The starting design was an antibody Fv, a paired heavy-chain and light-chain variable domain, placed against an AlpA family phage regulatory protein, or possibly one domain of it. Everything reported here, the structures as well as the outcomes, came from computation and not from the laboratory. Residues are numbered sequentially along each chain as shown.

Target sequence: MAASNDDARPQGGAHLPQTGFIRLTSILAPRGPIPVARSTWWAGVAAGRYPKPVRLGPRITAWRVEDIRALIEKGAG

Starting design: VH: EVQLLESGGGLVQPGGSLRLSCAASGFTISKADMSWVRQAPGKGLEWVSAIFTDNGKAYYADSVKGRFTISRDNSKNTLYLQMNSLRAEDTAVYYCVKLRSMDGDSSPNSDESWGRGTTVTVSS VL: QSVLTQPPSVSEAPGQRVTIACSGSSSLISNSLMSWYQQLPGKAPTLLIYYDDMRASGVSDRFSGSKSGTSASLAISGLQSEDEADYYCAAYVPSLRIWVFGGGTKVTVL

Here is the predicted structure of the unmutated complex.
Amino acid sequence: MAASNDDARPQGGAHLPQTGFIRLTSILAPRGPIPVARSTWWAGVAAGRYPKPVRLGPRITAWRVEDIRALIEKGAG
Amino acid sequence: EVQLLESGGGLVQPGGSLRLSCAASGFTISKADMSWVRQAPGKGLEWVSAIFTDNGKAYYADSVKGRFTISRDNSKNTLYLQMNSLRAEDTAVYYCVKLRSMDGDSSPNSDESWGRGTTVTVSS
Amino acid sequence: QSVLTQPPSVSEAPGQRVTIACSGSSSLISNSLMSWYQQLPGKAPTLLIYYDDMRASGVSDRFSGSKSGTSASLAISGLQSEDEADYYCAAYVPSLRIWVFGGGTKVTVL
């Protein structure tokens, strides 16, 4: 686990980089901060409740960290 | 290079059974979401079934539910479609499909790929 | 009942733009990730567009997809003779893990 070599920063899984791109396995629990099932995430993307992915290359799908952070901040209310 | 080779099609009587195989190469079948899609002669595409890696579950079109079973053998890198209680309306070319990953994680083999199909004819 | 409706055929002259509509209920379209497929005569289908508007690897930027309300659309600009094919829309419904295909549209280059 990355936490085994980490300093005392916030609990693992939930920590986002300041900028850049992040893949789905790092967005959703247990590795990421958003506690929904994969099928719920994609239903939200289809309906516009969650951000659409961006394509970094022909076979690379990711999300902008800023969009994920905005989603978290909105949910926190 | 991803390749999908379907086999096992043929002529079968109504009420009969048939098992289709799809030999996969260029990727590990246990790490891909897979599907079967069919096309009756002169008709459009119809989704049949899919199996997903995240929950291990299979899903079926209403038209085949209870009669068809999708499965895979990871040791042979092969997808199967067991078709029971076949009807004339099951006559079609059956395509094996490697679906794009729904995790958003990409690899060189993340794109969707289709086989060339195998023909099933259900006739008296 | 989930149905996607496409026009059976469209025709345009070379170099022109053609648009193919794919209509469904608002609940189907709003809950789906839309895809488009090209099927050349005698061939297996190939993916053109996924996630509503993303082009698959190797697909020309002459192809574009969009989704709004009760409809998805495929546009082909700069129409060429090799674009003569059948085109299918498909809806993937992530909450149900099912696909629905449209009936297909035959594109003819005049």

Both chains met the target around Trp42, a helical residue. Heavy-chain Met102 and light-chain Leu33, Tyr51 and Pro94 all lay against it, and Leu33 also touched target Ala46. Around this greasy centre the target was strongly basic, and the binder answered with acids: heavy-chain Asp33, Asp54 and Asp103 formed salt bridges with target Arg38, heavy-chain Asp111 with target Arg59, and light-chain Asp52 and Asp53 with target Lys52. Light-chain Met54 covered target Pro53 and Val54. This design was the first current lead; each mutant was built from the current lead and compared with it.

The first mutant combined heavy-chain Asp33→Met, Asp54→Glu and Met102→Ser with light-chain Arg55→Asp. It was predicted to impair binding, and the lead stood. Asp33 and Asp54 had paired with target Arg38, Met102 had covered target Trp42, and light-chain Arg55 had made a backbone hydrogen bond to target Arg55. The mutant's contacts could not be modelled reliably. Small, polar Ser probably covers Trp42 less well than Met, but the four replacements cannot be separated.

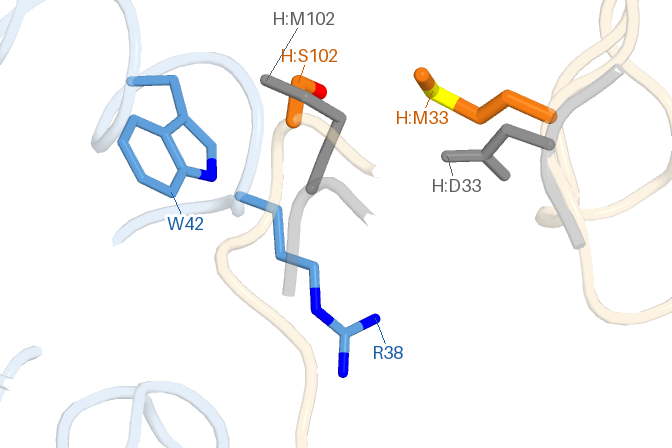
Heavy-chain Met102→Ser and Asp33→Met near target Arg38 and Trp42, with old side chains gray, new ones orange and target residues blue. The close-ups each come from a single predicted structure, whose polar contacts are dashed; the discussion ignores those that don't recur across predictions.

The next mutant carried heavy-chain Met102→Trp with light-chain Ser30→Phe, Arg55→Gln and Ala56→Asp. It too was expected to be a weaker binder than the current lead, which was kept. Ser30 had shared a backbone-to-backbone hydrogen bond with target Ala47, and Ala56 had lightly touched target Arg55. Again no dependable contacts emerged. The bulk of Trp and Phe may have been hard to accommodate, though no single replacement can be blamed.

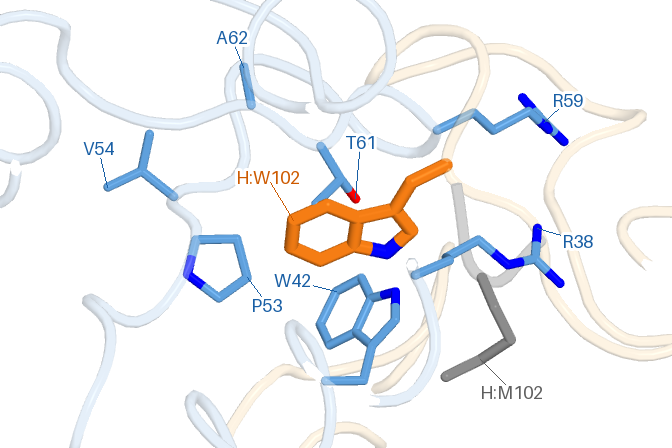
Heavy-chain Met102→Trp laid onto the earlier design's pose, near target Arg38, Trp42, Pro53, Val54, Arg59, Thr61 and Ala62.

Light-chain Met54→Phe was then tried alone. This mutant outperformed its parent in silico and became the current lead. Met54 had rested on target Pro53 and Val54; Phe54 kept both contacts and added target Arg55. A plausible reason is that the flat aromatic ring suits this mixed surface of proline, valine and arginine.

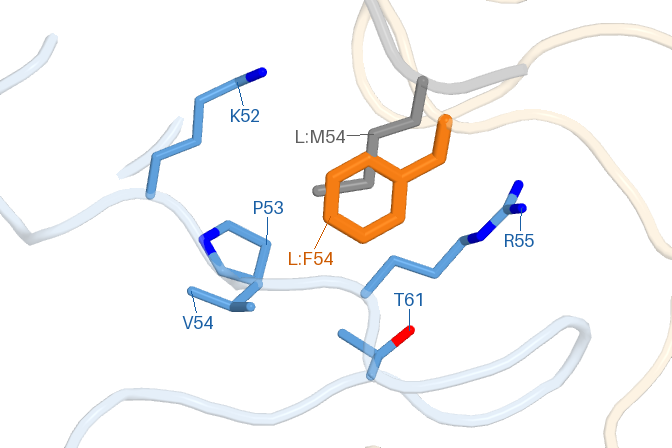
Light-chain Met54→Phe beside target Lys52, Pro53, Val54, Arg55 and Thr61.

Heavy-chain Ser107→Asp followed, in CDR-H3. The mutant was predicted to improve binding and was carried forward as the current lead. Both Ser107 and Asp107 made only slight contact with target Arg59, so the modelled contacts do not account for the gain. A negative charge near a basic surface may have helped through longer-range attraction.

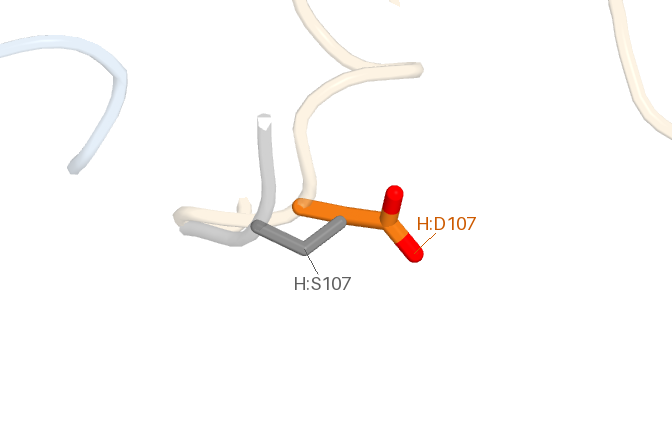
Heavy-chain Ser107→Asp, with no target residue close enough to be drawn.

The neighbouring replacement heavy-chain Asn109→Asp left predicted binding essentially unchanged, and the current lead stayed. Neither side chain held a lasting contact with the target. Elsewhere, heavy-chain Asp33 regained a salt bridge with target Arg38 and Asp54 settled against the same residue, but light-chain Arg97 also came near it, an unfavourable pairing of like charges that may have offset the gains.

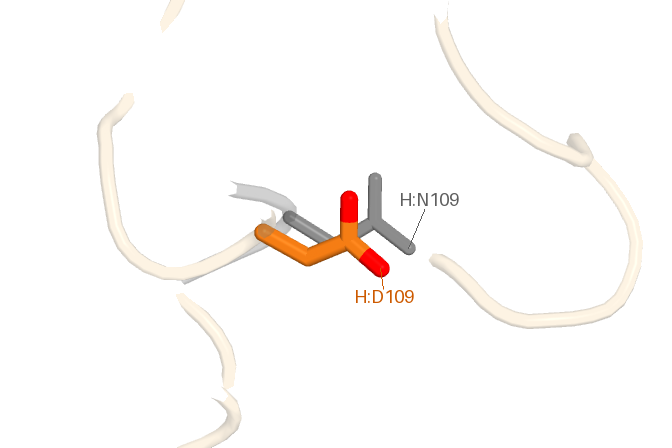
Heavy-chain Asn109→Asp, with no target residue close enough to be drawn.

At light-chain position 50, a framework site, the replacement was Tyr50→Trp. This mutant was expected to be a much weaker binder, and it was dropped. Tyr50 had lightly touched target Arg55; Trp50 touched Arg55, Pro58 and Thr61, all just as lightly. The contacts therefore do not explain the large loss, although the added bulk may have been poorly tolerated.

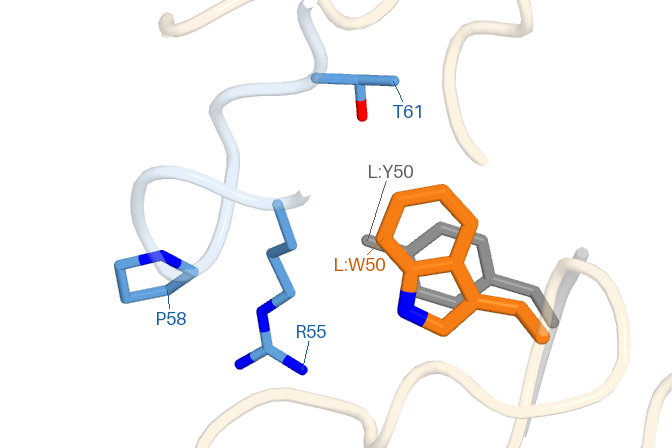
Light-chain Tyr50→Trp near target Arg55, Pro58 and Thr61.

Light-chain Tyr92→Phe, in CDR-L3, removed only a hydroxyl group. Predicted binding stayed level, and the current lead was retained. Neither residue had a steady target contact. Heavy-chain Met102 gained contact with target Ser39, and heavy-chain Asp103 with target Arg38, without a visible benefit.

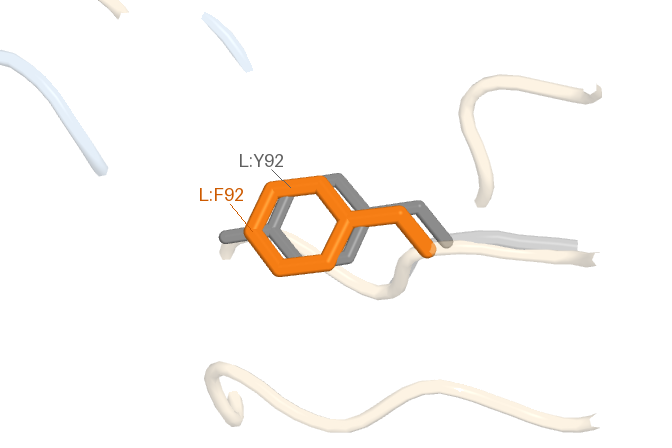
Light-chain Tyr92→Phe, with no target residue close enough to be drawn.

Light-chain Ser57→Asn gave a mutant that was predicted to bind about as well as the current lead, which did not change. Ser57 had made slight contact with target Pro58 and Arg59, and the longer Asn57 lay more firmly against both. More contact at this edge evidently did not translate into a better prediction.

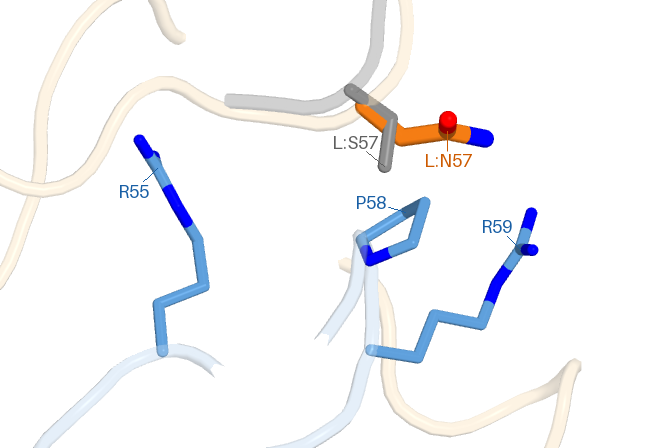
Light-chain Ser57→Asn near target Arg55, Pro58 and Arg59.

Light-chain Leu33→Ser, in CDR-L1, was predicted to impair binding severely, and the lead was kept. Leu33 had lain against target Trp42 and Ala46 in the nonpolar centre of the interface. No reliable pose was obtained for Ser33. The likely cause is that a small, polar side chain cannot replace the greasy surface of Leu.

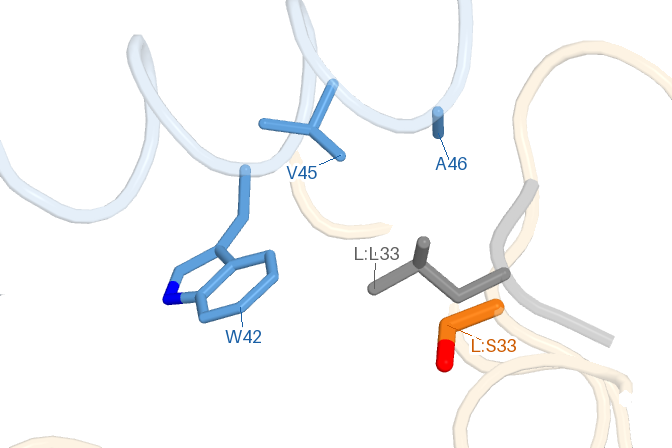
Light-chain Leu33→Ser near target Trp42, Val45 and Ala46.

Light-chain Asp52→Asn kept the side chain's size but removed its charge. The mutant matched the current lead in silico and did not displace it. Asp52 had formed a salt bridge with target Lys52, whereas Asn52 made no steady contact. Heavy-chain Asp33 and Asp54 gained contacts with target Arg38, which may have compensated, even as light-chain Arg97 again approached that arginine.

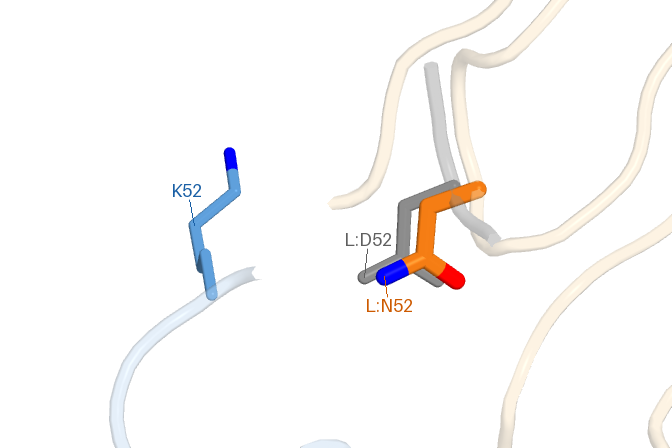
Light-chain Asp52→Asn near target Lys52.

Light-chain Pro94→Ile exchanged one nonpolar residue for another in CDR-L3. It underperformed the current lead in silico and was set aside. Both Pro94 and Ile94 lay against target Trp42 and Ala43, and heavy-chain Asp103 even gained contact with target Arg38. The contacts offer no explanation for the loss; the shape of proline may matter here.

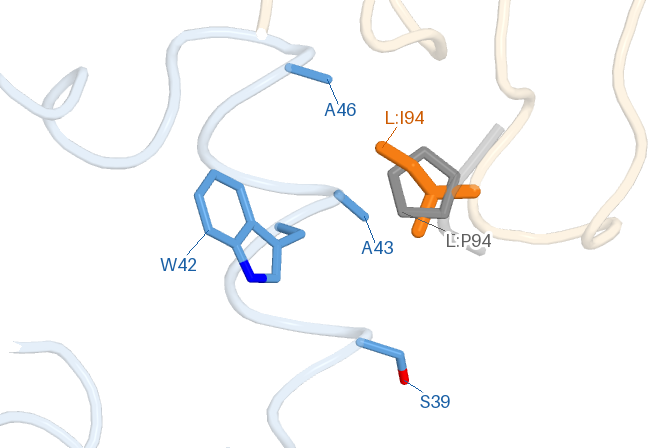
Light-chain Pro94→Ile near target Ser39, Trp42, Ala43 and Ala46.

Light-chain Ser32→Leu placed a larger, greasy side chain next to Leu33. The mutant was expected to bind far more weakly, so the lead stood. Ser32 had only grazed target Ala46, and no trustworthy contacts were modelled for Leu32. The extra bulk may have disturbed a closely fitted region.

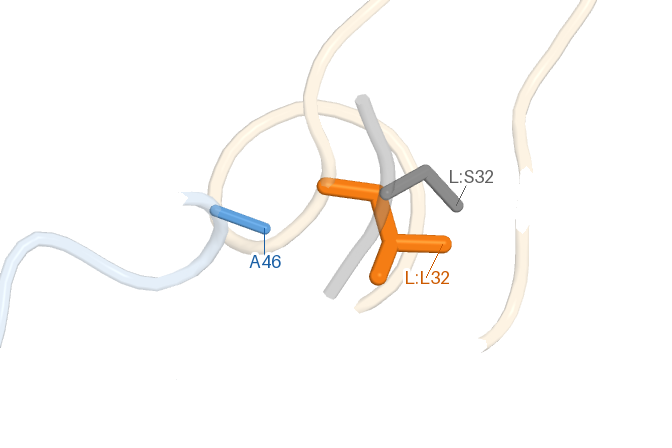
Light-chain Ser32→Leu laid onto the earlier design's pose, near target Ala46.

Position 50 of the light chain was revisited with Tyr50→Arg. This mutant was predicted to bind less well than the current lead and was not kept. Arg50 lightly touched target Pro58 and Thr61 in place of Arg55. Light-chain Tyr51 and Asp53 and heavy-chain Asp54 gained contacts, but heavy-chain Met102 lost its backbone hydrogen bond to target Trp42, and Asp111 its salt bridge with target Arg59. Adding positive charge beside a basic surface probably did not help.

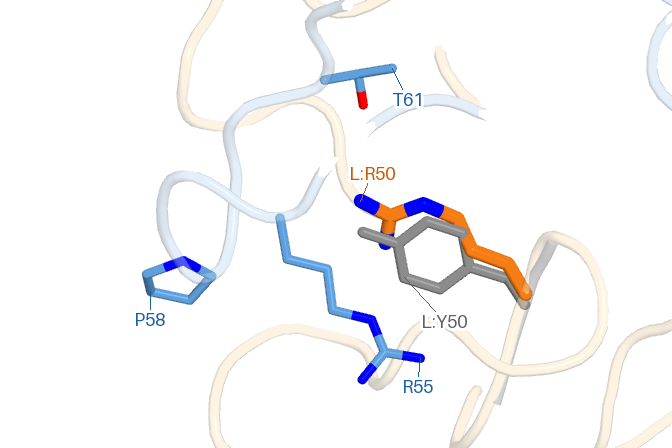
Light-chain Tyr50→Arg near target Arg55, Pro58 and Thr61.

Heavy-chain Asp54→Glu lengthened an acidic side chain in CDR-H2. Predicted binding was about the same, and the current lead remained. In the lead, Asp54 had only lightly touched target Arg38; Glu54 lay against it and hydrogen-bonded to its backbone. Light-chain Arg97 also gained a hydrogen bond to target Ser39. With the charge unchanged, the extra reach brought no predicted advantage.

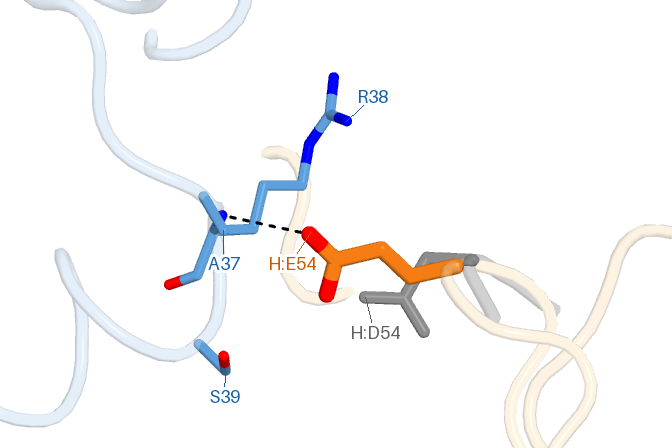
Heavy-chain Asp54→Glu near target Ala37, Arg38 and Ser39.

Another mutant joined heavy-chain Asp54→Tyr and Asp107→Lys with light-chain Asp52→Ser and Phe54→Tyr. It was predicted to be far weaker than the current lead and was discarded. The replacements removed three acids facing basic target residues and altered the aromatic contact with target Pro53, Val54 and Arg55. No reliable pose was available. Lys107, near target Arg59, may have added repulsion, but the shares cannot be divided.

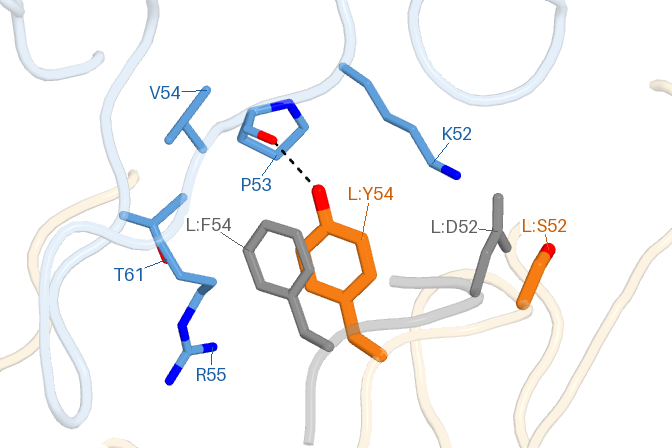
Light-chain Phe54→Tyr and Asp52→Ser near target Lys52, Pro53, Val54, Arg55 and Thr61.

Next came heavy-chain Asp103→Val, Asp107→Trp and Pro108→Glu together with light-chain Asp52→Gln. This mutant was also expected to be a much weaker binder, leaving the lead in place. Val103 lay against target Arg38 and made a backbone hydrogen bond to it, but the salt bridge from Asp103 was gone. Trp107 and Glu108 touched target Arg59 only lightly, and Gln52 exchanged its salt bridge with target Lys52 for slight contact with Ala46. Heavy-chain Asp111 also lost its salt bridge with Arg59. Weaker charge pairing is a likely contributor, with no one replacement isolated.

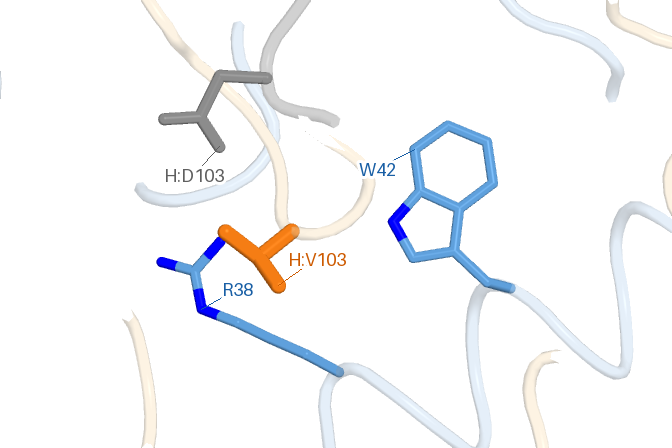
Heavy-chain Asp103→Val near target Arg38 and Trp42, with the old binder laid onto the new pose.

A further mutant brought together heavy-chain Asp103→Phe, Asn109→Asp and Ser110→Asp with light-chain Tyr92→Phe. It outperformed its parent in silico and became the current lead. Phe103 gave up the salt bridge with target Arg38 but lay across Arg38, Ser39 and Trp42. Asp110 lay against target Arg59, which Asp109 lightly touched; Phe92 still had no steady contact. Heavy-chain Gly104 and Ser106 gained backbone hydrogen bonds to Arg38, and Asp107 reached target Arg23. Asn109→Asp and Tyr92→Phe had each been neutral alone, so Phe103 and Asp110 are the likelier contributors, though neither was tested separately.

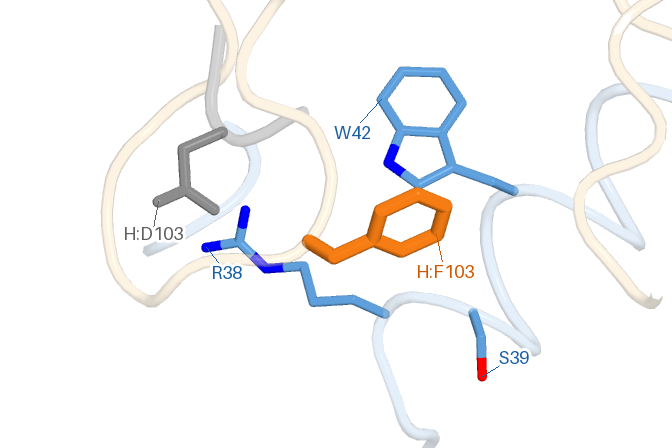
Heavy-chain Asp103→Phe near target Arg38, Ser39 and Trp42, with the old binder laid onto the new pose.

That mutant was the best design overall, and it was predicted to bind far better than the starting design. Its modelled interface carried moderate confidence.

Final design: VH: EVQLLESGGGLVQPGGSLRLSCAASGFTISKADMSWVRQAPGKGLEWVSAIFTDNGKAYYADSVKGRFTISRDNSKNTLYLQMNSLRAEDTAVYYCVKLRSMFGDSDPDDDESWGRGTTVTVSS VL: QSVLTQPPSVSEAPGQRVTIACSGSSSLISNSLMSWYQQLPGKAPTLLIYYDDFRASGVSDRFSGSKSGTSASLAISGLQSEDEADYYCAAFVPSLRIWVFGGGTKVTVL

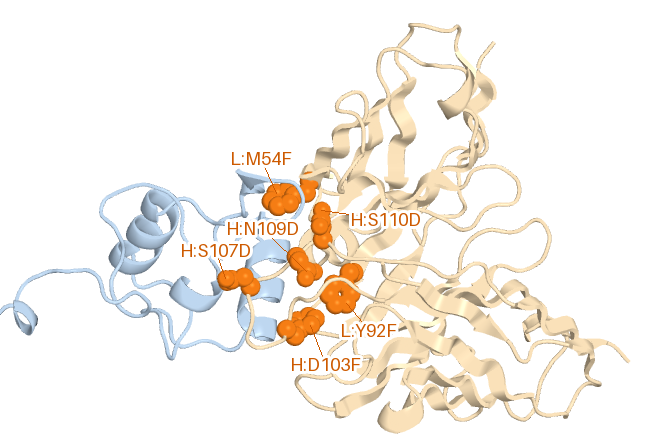
The whole final complex, with the target pale blue, the binder pale orange and the side chains that differ from the start shown as orange spheres.

Taken together, the predictions favored a binder with a nonpolar centre over target Trp42 and acids facing the basic residues around it. At the centre, light-chain Leu33 should stay greasy and Pro94 should stay proline. Heavy-chain Met102 appeared useful, but its replacements were tested only in combinations. Heavy-chain position 103 seemed to suit a broad aromatic side chain across Arg38 and Trp42, although Phe103 arrived with other changes and Val103 appeared in a poor combination. Light-chain position 54 favored Phe over Met against Pro53, Val54 and Arg55.

Among the charged positions, heavy-chain Asp107 had the clearest support, and in the final model it formed a salt bridge with target Arg23. Asp110, facing Arg59, was promising but untested alone. Not every acid mattered equally: light-chain Asp52 could lose its charge, and heavy-chain Asp54 could become Glu, without a predicted change. What the predictions advised against was enlarging light-chain Ser32, replacing light-chain Tyr50 with Trp or Arg, or putting a polar residue at light-chain position 33. Removing several acids at once also looked risky, as did placing Lys or Trp at heavy-chain position 107, though those warnings rest on combined replacements.